Designing an antibody against a bacterial DUF503 protein

The target is a bacterial DUF503 domain-containing protein, possibly just one domain of it, and the binder is an antibody Fv. Every structure and outcome here comes from computation, not measurement.

Target sequence: MIIGLLTLDIFIPEAGSLKSKRFVIRSLKDRLAKFNVSVAEDANNLWQRTTISIVCVTNDTSHLYSTFEKIKNLVLSEASIEVLKMDIELL

Starting antibody: VH: EVQLVESGAEVVKPGASVKMSCKASGYTFTDYQMHWIKQTPGQGLEWIGAIDPELGTTSYTQKFKVKATLTSDKSSSTAYMQLSSLTSEDSAVYFCARELRGTGGAFGYWGQGTSVTVSS VL: DIVMTQSPASLTVSLGQRATISCRASKSLSEYKRIFVHWYQQRPGQPPKLLIYLVSKLASGVPARFNGSGSGTDFTLNIHPVEEEDAATYYCQHSGPYTFTFGSGTKLEIK

Co-folded model of the target and the binder:
């Protein structure tokens, strides 16, 4: 059984308000919901920044890396989001 | 023309509490966090915490989690900070500040400061 | 938390010369795609004023004689040429995801 943690530090420079930041992050979480992962957001991040933690549990190493690669591509394709740092850790 | 106007100077006794205010104008109050920063006389700056005025959620530096309480009032566009159990180490100038859009945490707008003196 | 160590504590510079103020982060900040280091000027009896954000970007209305640079752990504010109105205390600041930390300040005097 393999547990992977993907941590994303995100900057949203074009957010014009706290409300628009929350909207962008909610939209991203909804899109991530289609993967077999658990997603948590740190709601106490500062106005234009947030940290998202993504956990994948599987018995297949190939599946873990494929899932995280798809998630990376999804996040990097989002024009309103800048990824500051991306970390993968096997637990 | 963003303006942050703070309440006046306070002279208080040890063990008391003080509540200061920061009135915002020139922007939509609920769009930005309000931050509070301590400046000790002749010393540097310390970030105390911030409040989301729409949701009321707060963040604090660990040192200030018990000392400071941040609140706000949307209808008056005013943020408040209460300091409790005052000691001489709480004597300082306290600023409210707002981030500059697009910087991810640079403080572009500052109040004029509230001086607090704790005196026996 | 990232500690910002600022040097020197005070600096005296002749009018028209170069002032160099250093700020060192307790950990390398270059692992991030973007570096959240900012600089402020504070005159006596006034609040701080933002000079530079994101290492090197000038805030609105700040003259081009202010220049910010740096990477890794080492960040620098340069003022050239120094003018009389530049006598003030200067602070660096780092914006973390949850907290903000300031350098201890550098007092600039003009002779």
């Amino acid at each position: 059984m393999i547990i992977g943690l993907l941590t994303l530090d995100i900057f949203i420079p074009e957010a014009g308000s706290l409300k628009s930041k929350r909207f962008v992050i909610r939209s991203l979480k909804d899109r991530l919901a289609k993967f077999n992962v658990s997603v948590a957001e740190d709601a106490n991040n500062l106005w234009q920044r947030t940290t998202i933690s993504i956990v994948c549990v599987t018995n297949d190493t190939s599946h873990l890396y494929s899932t995280f690669e798809k998630i990376k591509n999804l996040v990097l394709s989002e024009a309103s989001i800048e990824v500051l740092k991306m970390d993968i850790e096997l637990l | 023309e963003v303006q942050l106007v703070e309440s006046g100077a306070e002279v208080v006794k040890p063990g008391a509490s003080v509540k200061m205010s920061c009135k915002a104008s020139g922007y939509t109050f609920t769009d930005y966090q309000m931050h509070w920063i301590k400046q000790t006389p002749g010393q540097g700056l310390e970030w105390i915490g911030a409040i989301d005025p729409e949701l009321g959620t707060t963040s604090y530096t660990q040192k200030f989690k018990v000392k400071a309480t941040l609140t706000s009032d949307k209808s008056s566009s005013t943020a408040y900070m209460q300091l409790s159990s005052l000691t001489s180490e709480d004597s300082a100038v306290y600023f409210c500040a707002r981030e500059l859009r697009g910087t991810g945490g640079a403080f572009g707008y500052w109040g004029q400061g509230t001086s607090v003196t704790v005196s026996s | 938390d990232i500690v910002m160590t600022q040097s020197p504590a005070s600096l005296t510079v002749s009018l028209g010369q170069r002032a160099t103020i250093s700020c060192r982060a307790s950990k390398s900040l270059s692992e991030y795609k973007r570096i959240f280091v900012h600089w402020y000027q504070q005159r006596p009896g006034q609040p701080p004023k933002l000079l530079i954000y994101l290492v090197s970007k000038l805030a609105s209305g700040v003259p081009a004689r202010f220049n910010g640079s740096g990477s890794g752990t080492d960040f620098t504010l340069n003022i050239h040429p120094v003018e009389e109105e530049d006598a003030a205390t200067y602070y660096c600041q780092h914006s973390g995801p949850y907290t903000f930390t300031f350098g201890s300040g550098t007092k600039l005097e003009i002779k």

The site spans the target's Pro13–Ser17 and Ala43–Gln48 loops, helical residues Leu18 and Arg22, and strands bearing Asp9, Phe11, Arg49 and Glu82–Lys85. Antibody residues are marked HC (heavy chain) or LC (light chain); unmarked residues are the target's. Numbering runs sequentially along each chain. Each mutant is made from, and compared with, the current lead, initially the starting antibody.

1. Q: LC Ser95 in CDR-L3 hydrogen-bonds to Arg49 through its own backbone. Is LC Ser95Asp predicted to improve binding, or to be a liability?

A: Neither; it comes out neutral. The aspartate keeps the bond without forming a salt bridge, suggesting that the side chain matters little.

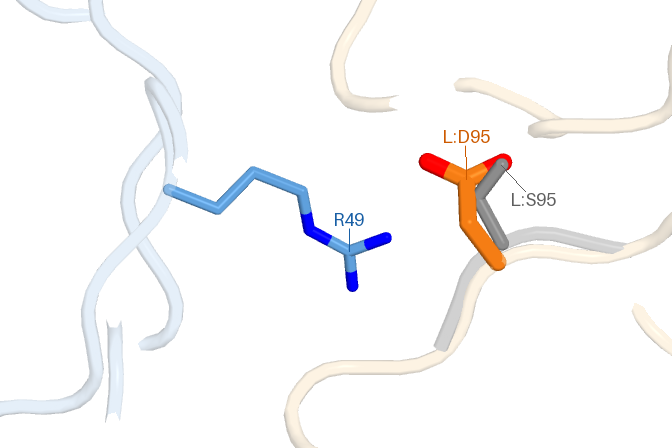
LC Ser95Asp beside Arg49, with the old side chain gray, the new one orange and target residues blue. Here and below, any dashes link polar atoms that lie close in one sampled model; only those that persist from model to model count as bonds in the text.

2. Q: LC Phe36 in CDR-L1 rests against Phe11, Arg49 and Leu84, while LC Gly96 grazes Leu46 and Arg49. What happens to predicted binding with LC Phe36Val/Gly96Arg?

A: It deteriorates sharply, and no reliable pose emerges. Losing the ring and crowding a positive charge near Arg49 are both plausible causes.

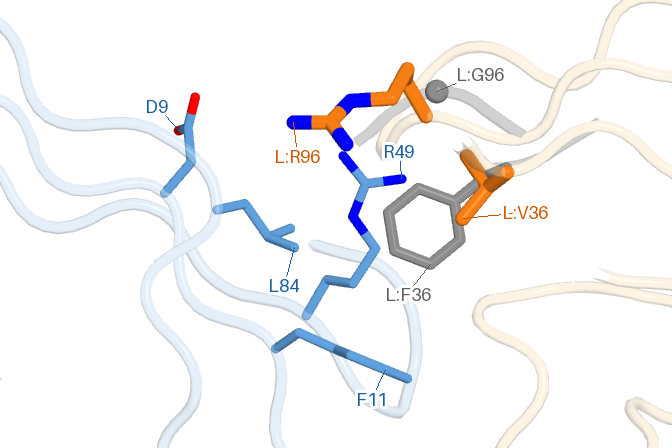
LC Phe36Val/Gly96Arg overlaid on the lead's pose, with Asp9, Phe11, Arg49 and Leu84.

3. Q: HC Arg101 in CDR-H3 hydrogen-bonds to the Glu14 backbone and lies against Gly16 and Trp47. If built, would HC Arg101Leu be expected to outbind the current lead?

A: Probably not; they would be even. Leucine gives up the bond but keeps the packing, so the charge appears dispensable.

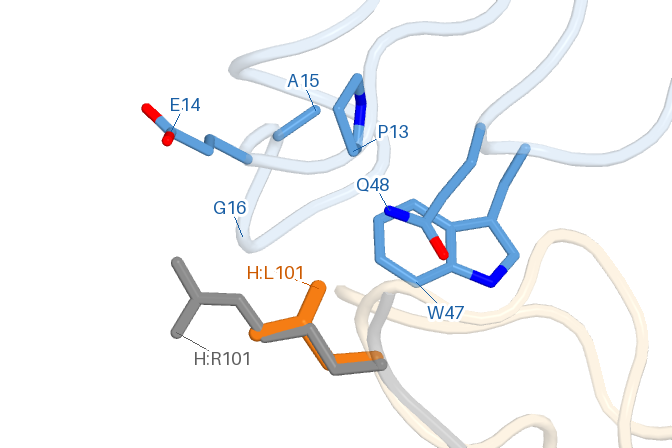
HC Arg101Leu with Glu14, Gly16 and Trp47.

4. Q: In CDR-H3, HC Glu99 packs against Trp47 and HC Leu100 skims Gln48. Should HC Glu99Arg/Leu100Tyr help or hinder predicted binding?

A: It is a liability, and the pose changes. The arginine bonds to the Pro13 and Ala15 backbones and leans on Gln48, while the tyrosine just reaches Glu14. These contacts apparently cannot replace the original fit around Trp47.

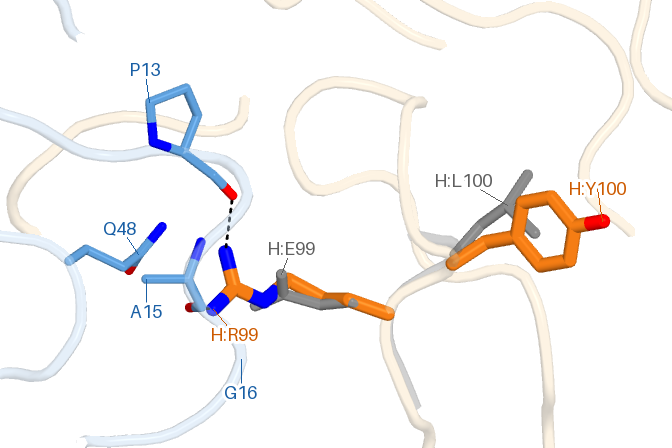
HC Glu99Arg/Leu100Tyr with Pro13, Ala15 and Gln48, the old binder overlaid on the mutant's pose.

5. Q: LC Ser95 has its backbone bond to Arg49, and LC Tyr98 packs and hydrogen-bonds with Asp42. How is binding expected to respond to LC Ser95Asn/Tyr98Met?

A: It probably stays level. Both bonds go, but methionine settles against Asn44, Asn45 and Leu46. The HC gains bonds to Gly16, Asn44 and Asn45 while losing some to Gln48, so the changes may cancel.

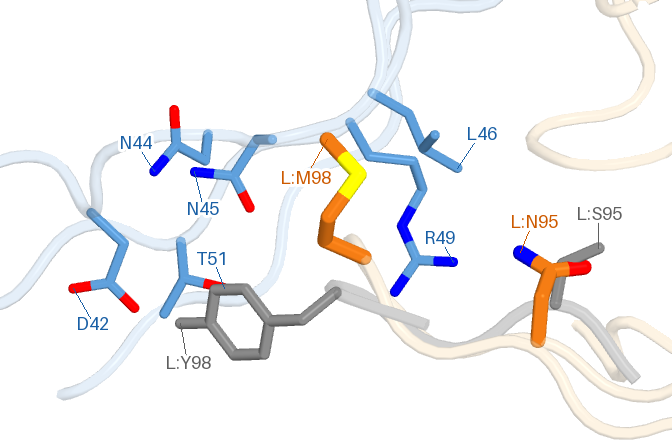
LC Ser95Asn/Tyr98Met with Asp42, Asn44, Asn45, Leu46 and Arg49.

6. Q: HC Thr30 in CDR-H1 only brushes Leu18. Would HC Thr30Tyr beat the current lead in predicted binding?

A: Most likely, yes, and it becomes the current lead. Tyrosine also just brushes Leu18, and elsewhere some contacts with Leu18 and Gln48 disappear. The contacts do not explain the gain.

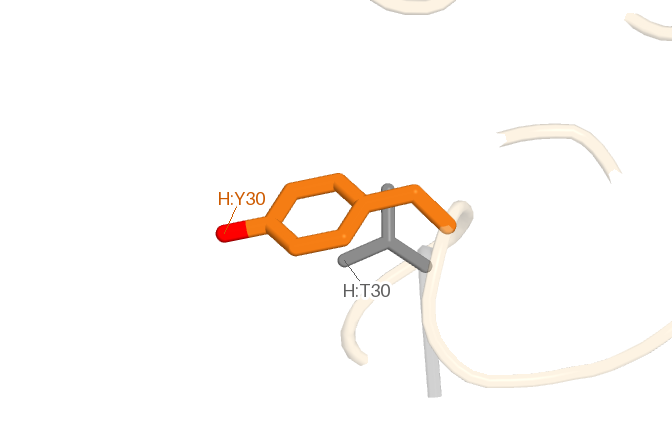
HC Thr30Tyr, with no target residue near enough to draw.

7. Q: LC Glu31 forms a salt bridge with Lys85, and LC Phe36 now covers Arg49 and Leu84. Is LC Glu31Val/Phe36Lys a predicted asset or liability?

A: A severe liability, leaving no trustworthy pose. Valine cannot make the salt bridge, and lysine would put a like charge beside Arg49. Either could be responsible.

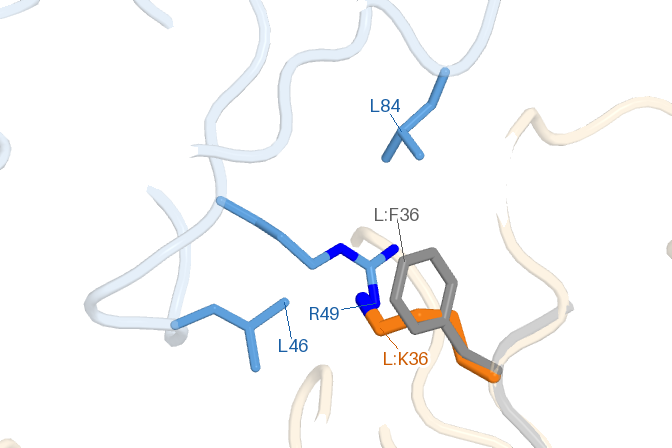
LC Phe36Lys overlaid on the lead's pose, with Leu46, Arg49 and Leu84.

8. Q: HC Gln33 in CDR-H1 touches Leu18 and Asn45 and bonds to the Trp47 backbone. HC Arg101 bonds to the Glu14 backbone and touches Trp47. What does HC Gln33Asn/Arg101Lys do to predicted binding?

A: It leaves it about level. Asparagine keeps Leu18 and bonds to the Asn45 backbone instead, while lysine lies along Glu14 and Trp47. These conservative replacements seem to do equivalent work.

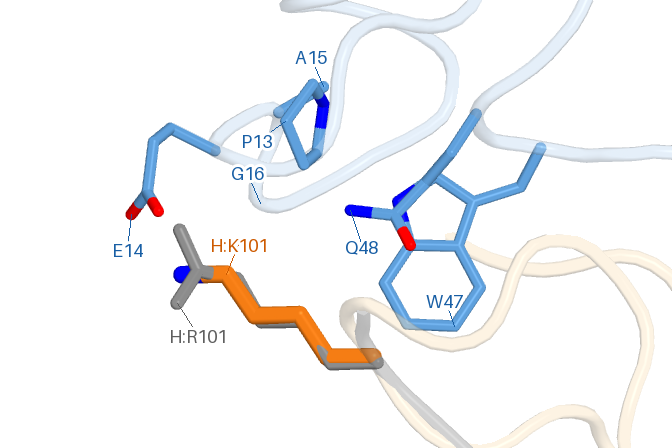
HC Arg101Lys with Glu14, Gly16 and Trp47.

9. Q: HC Leu55 in CDR-H2 rests on Arg22, and the HC Gly102 backbone hydrogen-bonds to Gln48. Would HC Leu55Lys/Gly102Asp be expected to bind better than the current lead?

A: Most likely, yes, and both mutations are carried forward. Aspartate keeps the backbone bond and adds a side-chain bond to Gln48. Lysine still packs against Arg22 despite their like charges, and HC Arg101 switches its bond from Glu14 to Pro13. The added Gln48 bond is a plausible cause, but neither mutation is tested alone.

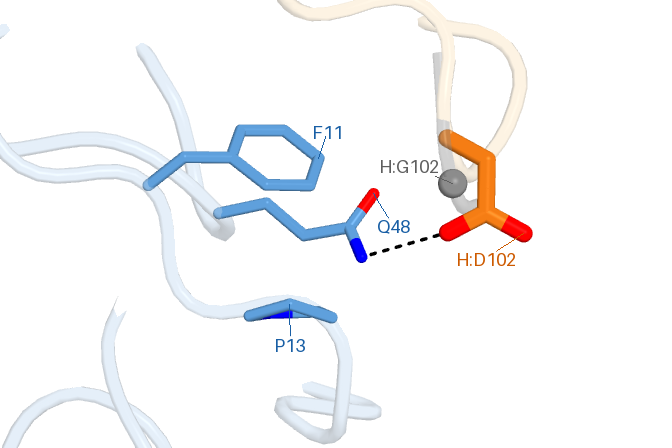
HC Gly102Asp with Phe11, Pro13 and Gln48.

10. Q: LC Arg34 lies against Phe11 and Leu84 and forms a salt bridge with Glu82. Does LC Arg34Lys strengthen or weaken predicted binding?

A: Neither. Lysine reproduces these contacts, presumably because it too offers a long aliphatic stem with a positive tip.

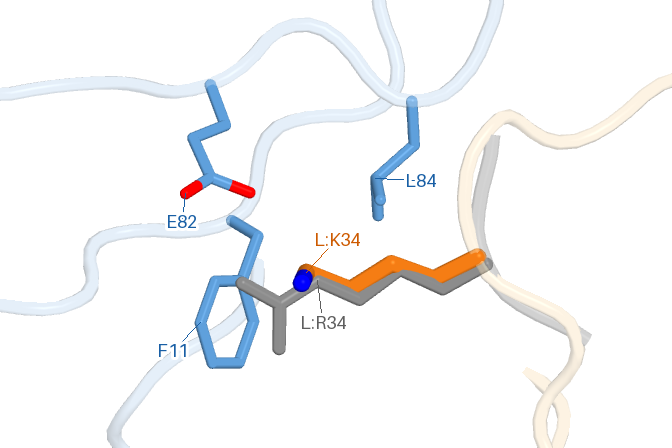
LC Arg34Lys with Phe11, Glu82 and Leu84.

11. Q: LC Gly96 makes only glancing contact with Leu46 and Arg49. What is the predicted effect of LC Gly96Phe?

A: Binding deteriorates greatly. The ring presses on Asp9, which loses its hydrogen bond with LC Tyr32, and some HC packing on Gly16 and Asn45 goes despite new bonds elsewhere. As with arginine in mutant 2, bulk seems unwelcome here.

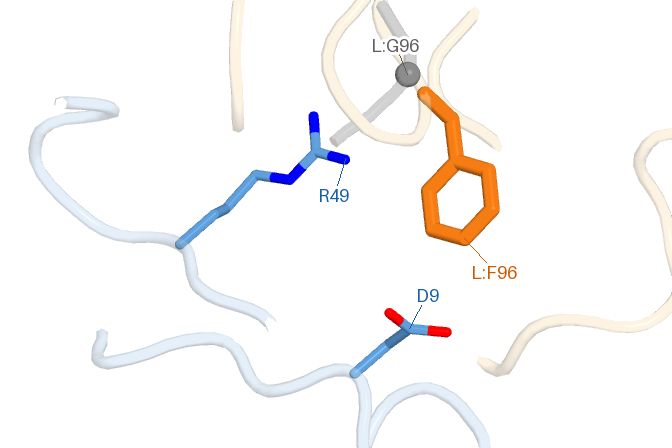
LC Gly96Phe with Asp9 and Arg49.

12. Q: LC Phe36 lies across Arg49 and Leu84. Would LC Phe36Asp be predicted to outbind the current lead?

A: Probably not; it would fall far short. Aspartate forms a salt bridge with Arg49, but the Leu84 packing goes, as do the HC Gly104 bond to Arg49 and LC Tyr32's hold on Asp9. This single mutation suggests that the ring's broad, nonpolar face is worth more than a charge pair, consistent with mutants 2 and 7.

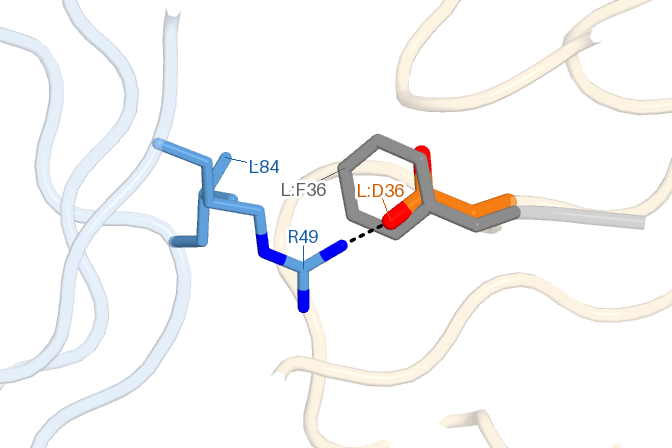
LC Phe36Asp with Arg49 and Leu84.

13. Q: LC Pro97 now lightly touches Asn44, Asn45, Leu46, Arg49 and Thr51. Is LC Pro97Gln expected to aid binding or harm it?

A: Neither; it is neutral. Glutamine hydrogen-bonds to Asp9, Asn44 and Thr51, but those bonds may merely repay the cost of shedding water and losing proline's rigidity.

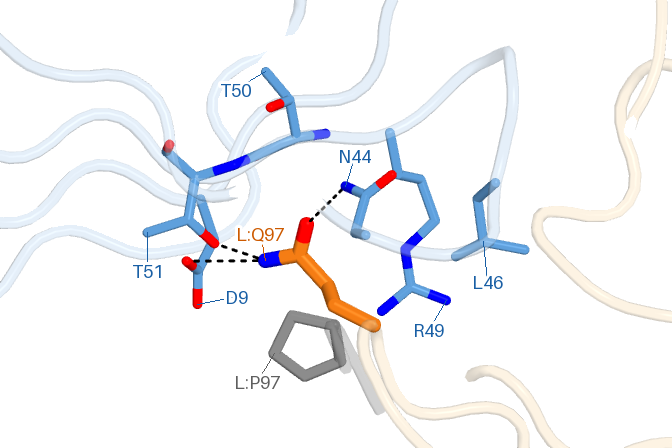
LC Pro97Gln with Asp9, Asn44, Arg49 and Thr51.

14. Q: The backbone of HC Gly104 in CDR-H3 hydrogen-bonds to Arg49. Where does predicted binding go with HC Gly104Thr?

A: Steeply down. Threonine loses the bond and hardly reaches Trp47, while HC Tyr32 parts from Gly16 and HC His35 loses its bond to Asn45. The loop may need glycine's small size or backbone freedom.

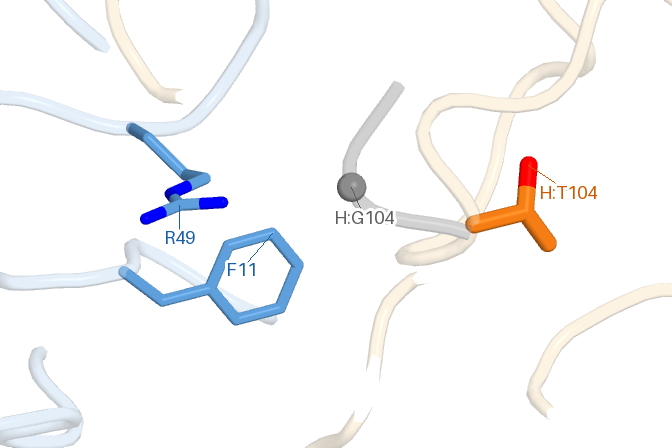
HC Gly104Thr with Phe11 and Arg49.

15. Q: HC Asp31 in CDR-H1 packs against Ser17 and makes a backbone-to-backbone bond with Leu18. Would HC Asp31Val surpass the current lead in predicted binding?

A: Probably not; it would trail badly. Valine keeps those contacts, so they do not explain the drop. Other HC contacts with Pro13, Gly16 and Asn45 vanish, which may reflect a subtle shift in the fit.

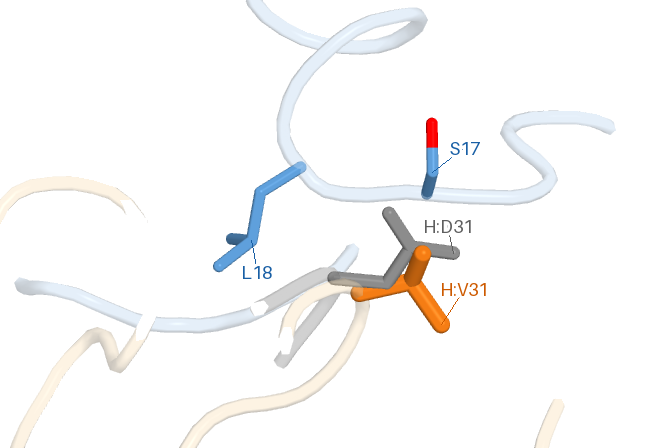
HC Asp31Val with Ser17 and Leu18.

16. Q: HC Gln33 now touches Leu18, Asn45 and Leu46. LC Tyr98 contacts Asp42, Ala43 and Asn44, bonding to Asp42 and, through its backbone, to Asn45. Is HC Gln33Tyr with LC Tyr98Phe a predicted improvement or a liability?

A: An improvement, and the pair joins the current lead. The new tyrosine extends the packing to Trp47, while phenylalanine gives up the Asp42 bond but keeps most other contacts. HC Glu99 gains contacts with Leu46 and Trp47, and LC Lys33 a salt bridge with Glu82. Fuller packing on this largely hydrophobic patch may be the reason, though neither mutation is isolated.

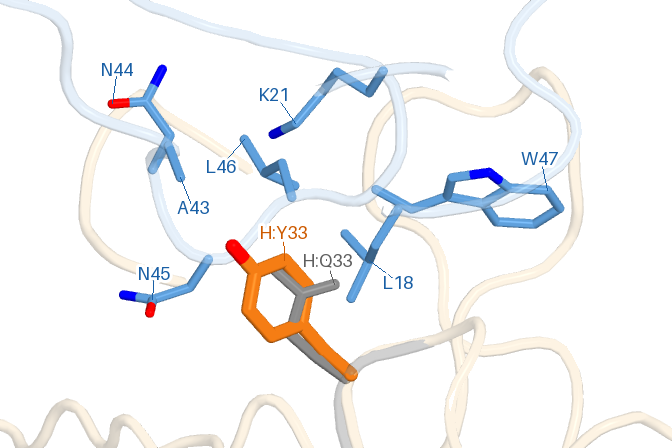
HC Gln33Tyr with Leu18, Asn45, Leu46 and Trp47.

17. Q: HC His35 sits against Asn45. What becomes of predicted binding with HC His35Leu?

A: It holds level. Leucine scarcely touches Asn45 and HC Glu99 leaves Leu46, while HC Arg101 gains a bond to the Ala15 backbone. The histidine contact appears to contribute little.

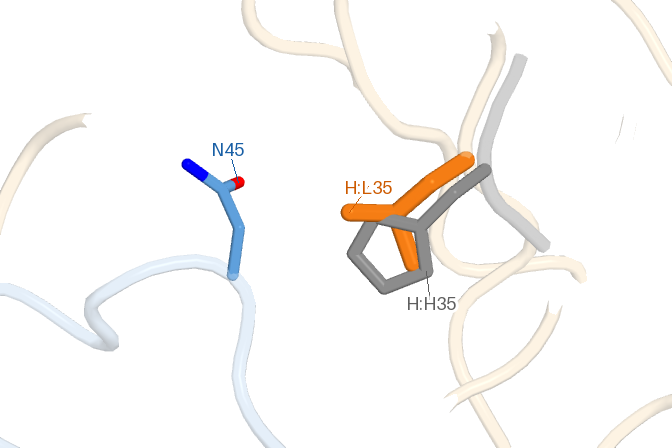
HC His35Leu with Asn45.

18. Q: HC Arg101 bonds to the Pro13 backbone and packs against Trp47, while LC Phe36 covers Arg49 and Leu84. Would HC Arg101Ser with LC Phe36Pro be expected to outbind the current lead?

A: Probably not; it would fall far short, with no dependable pose. Losing the ring is the likelier cause, given mutant 12, though serine may also be too short to pack against Trp47.

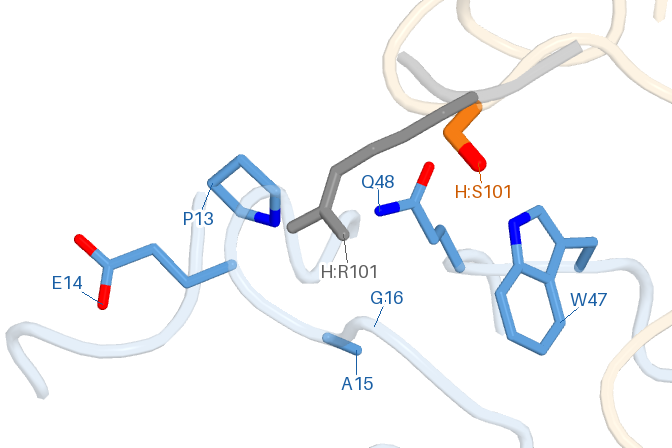
HC Arg101Ser with Pro13, Gly16 and Trp47.

The best design overall is mutant 16, carrying HC Thr30Tyr/Gln33Tyr/Leu55Lys/Gly102Asp and LC Tyr98Phe. Its interface is confidently modelled, and it is predicted to bind far better than the starting antibody.

Final antibody: VH: EVQLVESGAEVVKPGASVKMSCKASGYTFYDYYMHWIKQTPGQGLEWIGAIDPEKGTTSYTQKFKVKATLTSDKSSSTAYMQLSSLTSEDSAVYFCARELRDTGGAFGYWGQGTSVTVSS VL: DIVMTQSPASLTVSLGQRATISCRASKSLSEYKRIFVHWYQQRPGQPPKLLIYLVSKLASGVPARFNGSGSGTDFTLNIHPVEEEDAATYYCQHSGPFTFTFGSGTKLEIK

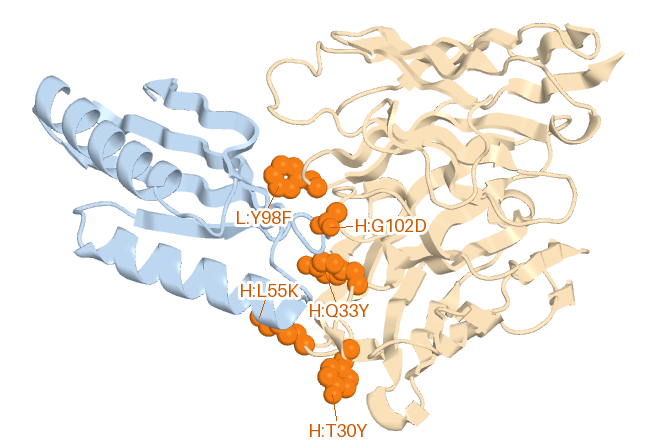
The final complex, with the target pale blue, the binder pale orange and the changed side chains as orange spheres.

The predictions favor a binder that surrounds the target's Asn44–Arg49 stretch. They favor phenylalanine at LC 36 over Arg49 and Leu84, glycines at LC 96 and HC 104, and aspartate at HC 31 beside Ser17. Tyrosine at HC 30 helps for unclear reasons. Tyrosine at HC 33 against Leu18, Leu46 and Trp47, and aspartate at HC 102 bonding to Gln48, are also favored, although each arrives with a partner mutation.

HC Glu99 is best kept against Trp47, as are the salt bridges from LC Glu31 to Lys85 and from LC 34 to Glu82, where arginine or lysine serves. HC 101 accepts arginine, lysine or leucine, all able to pack on Trp47, and HC 35 and LC 95, 97 and 98 show some tolerance. The changes to avoid are bulk at the two glycines, valine at HC 31, and trading the LC 36 ring away, even for a salt bridge.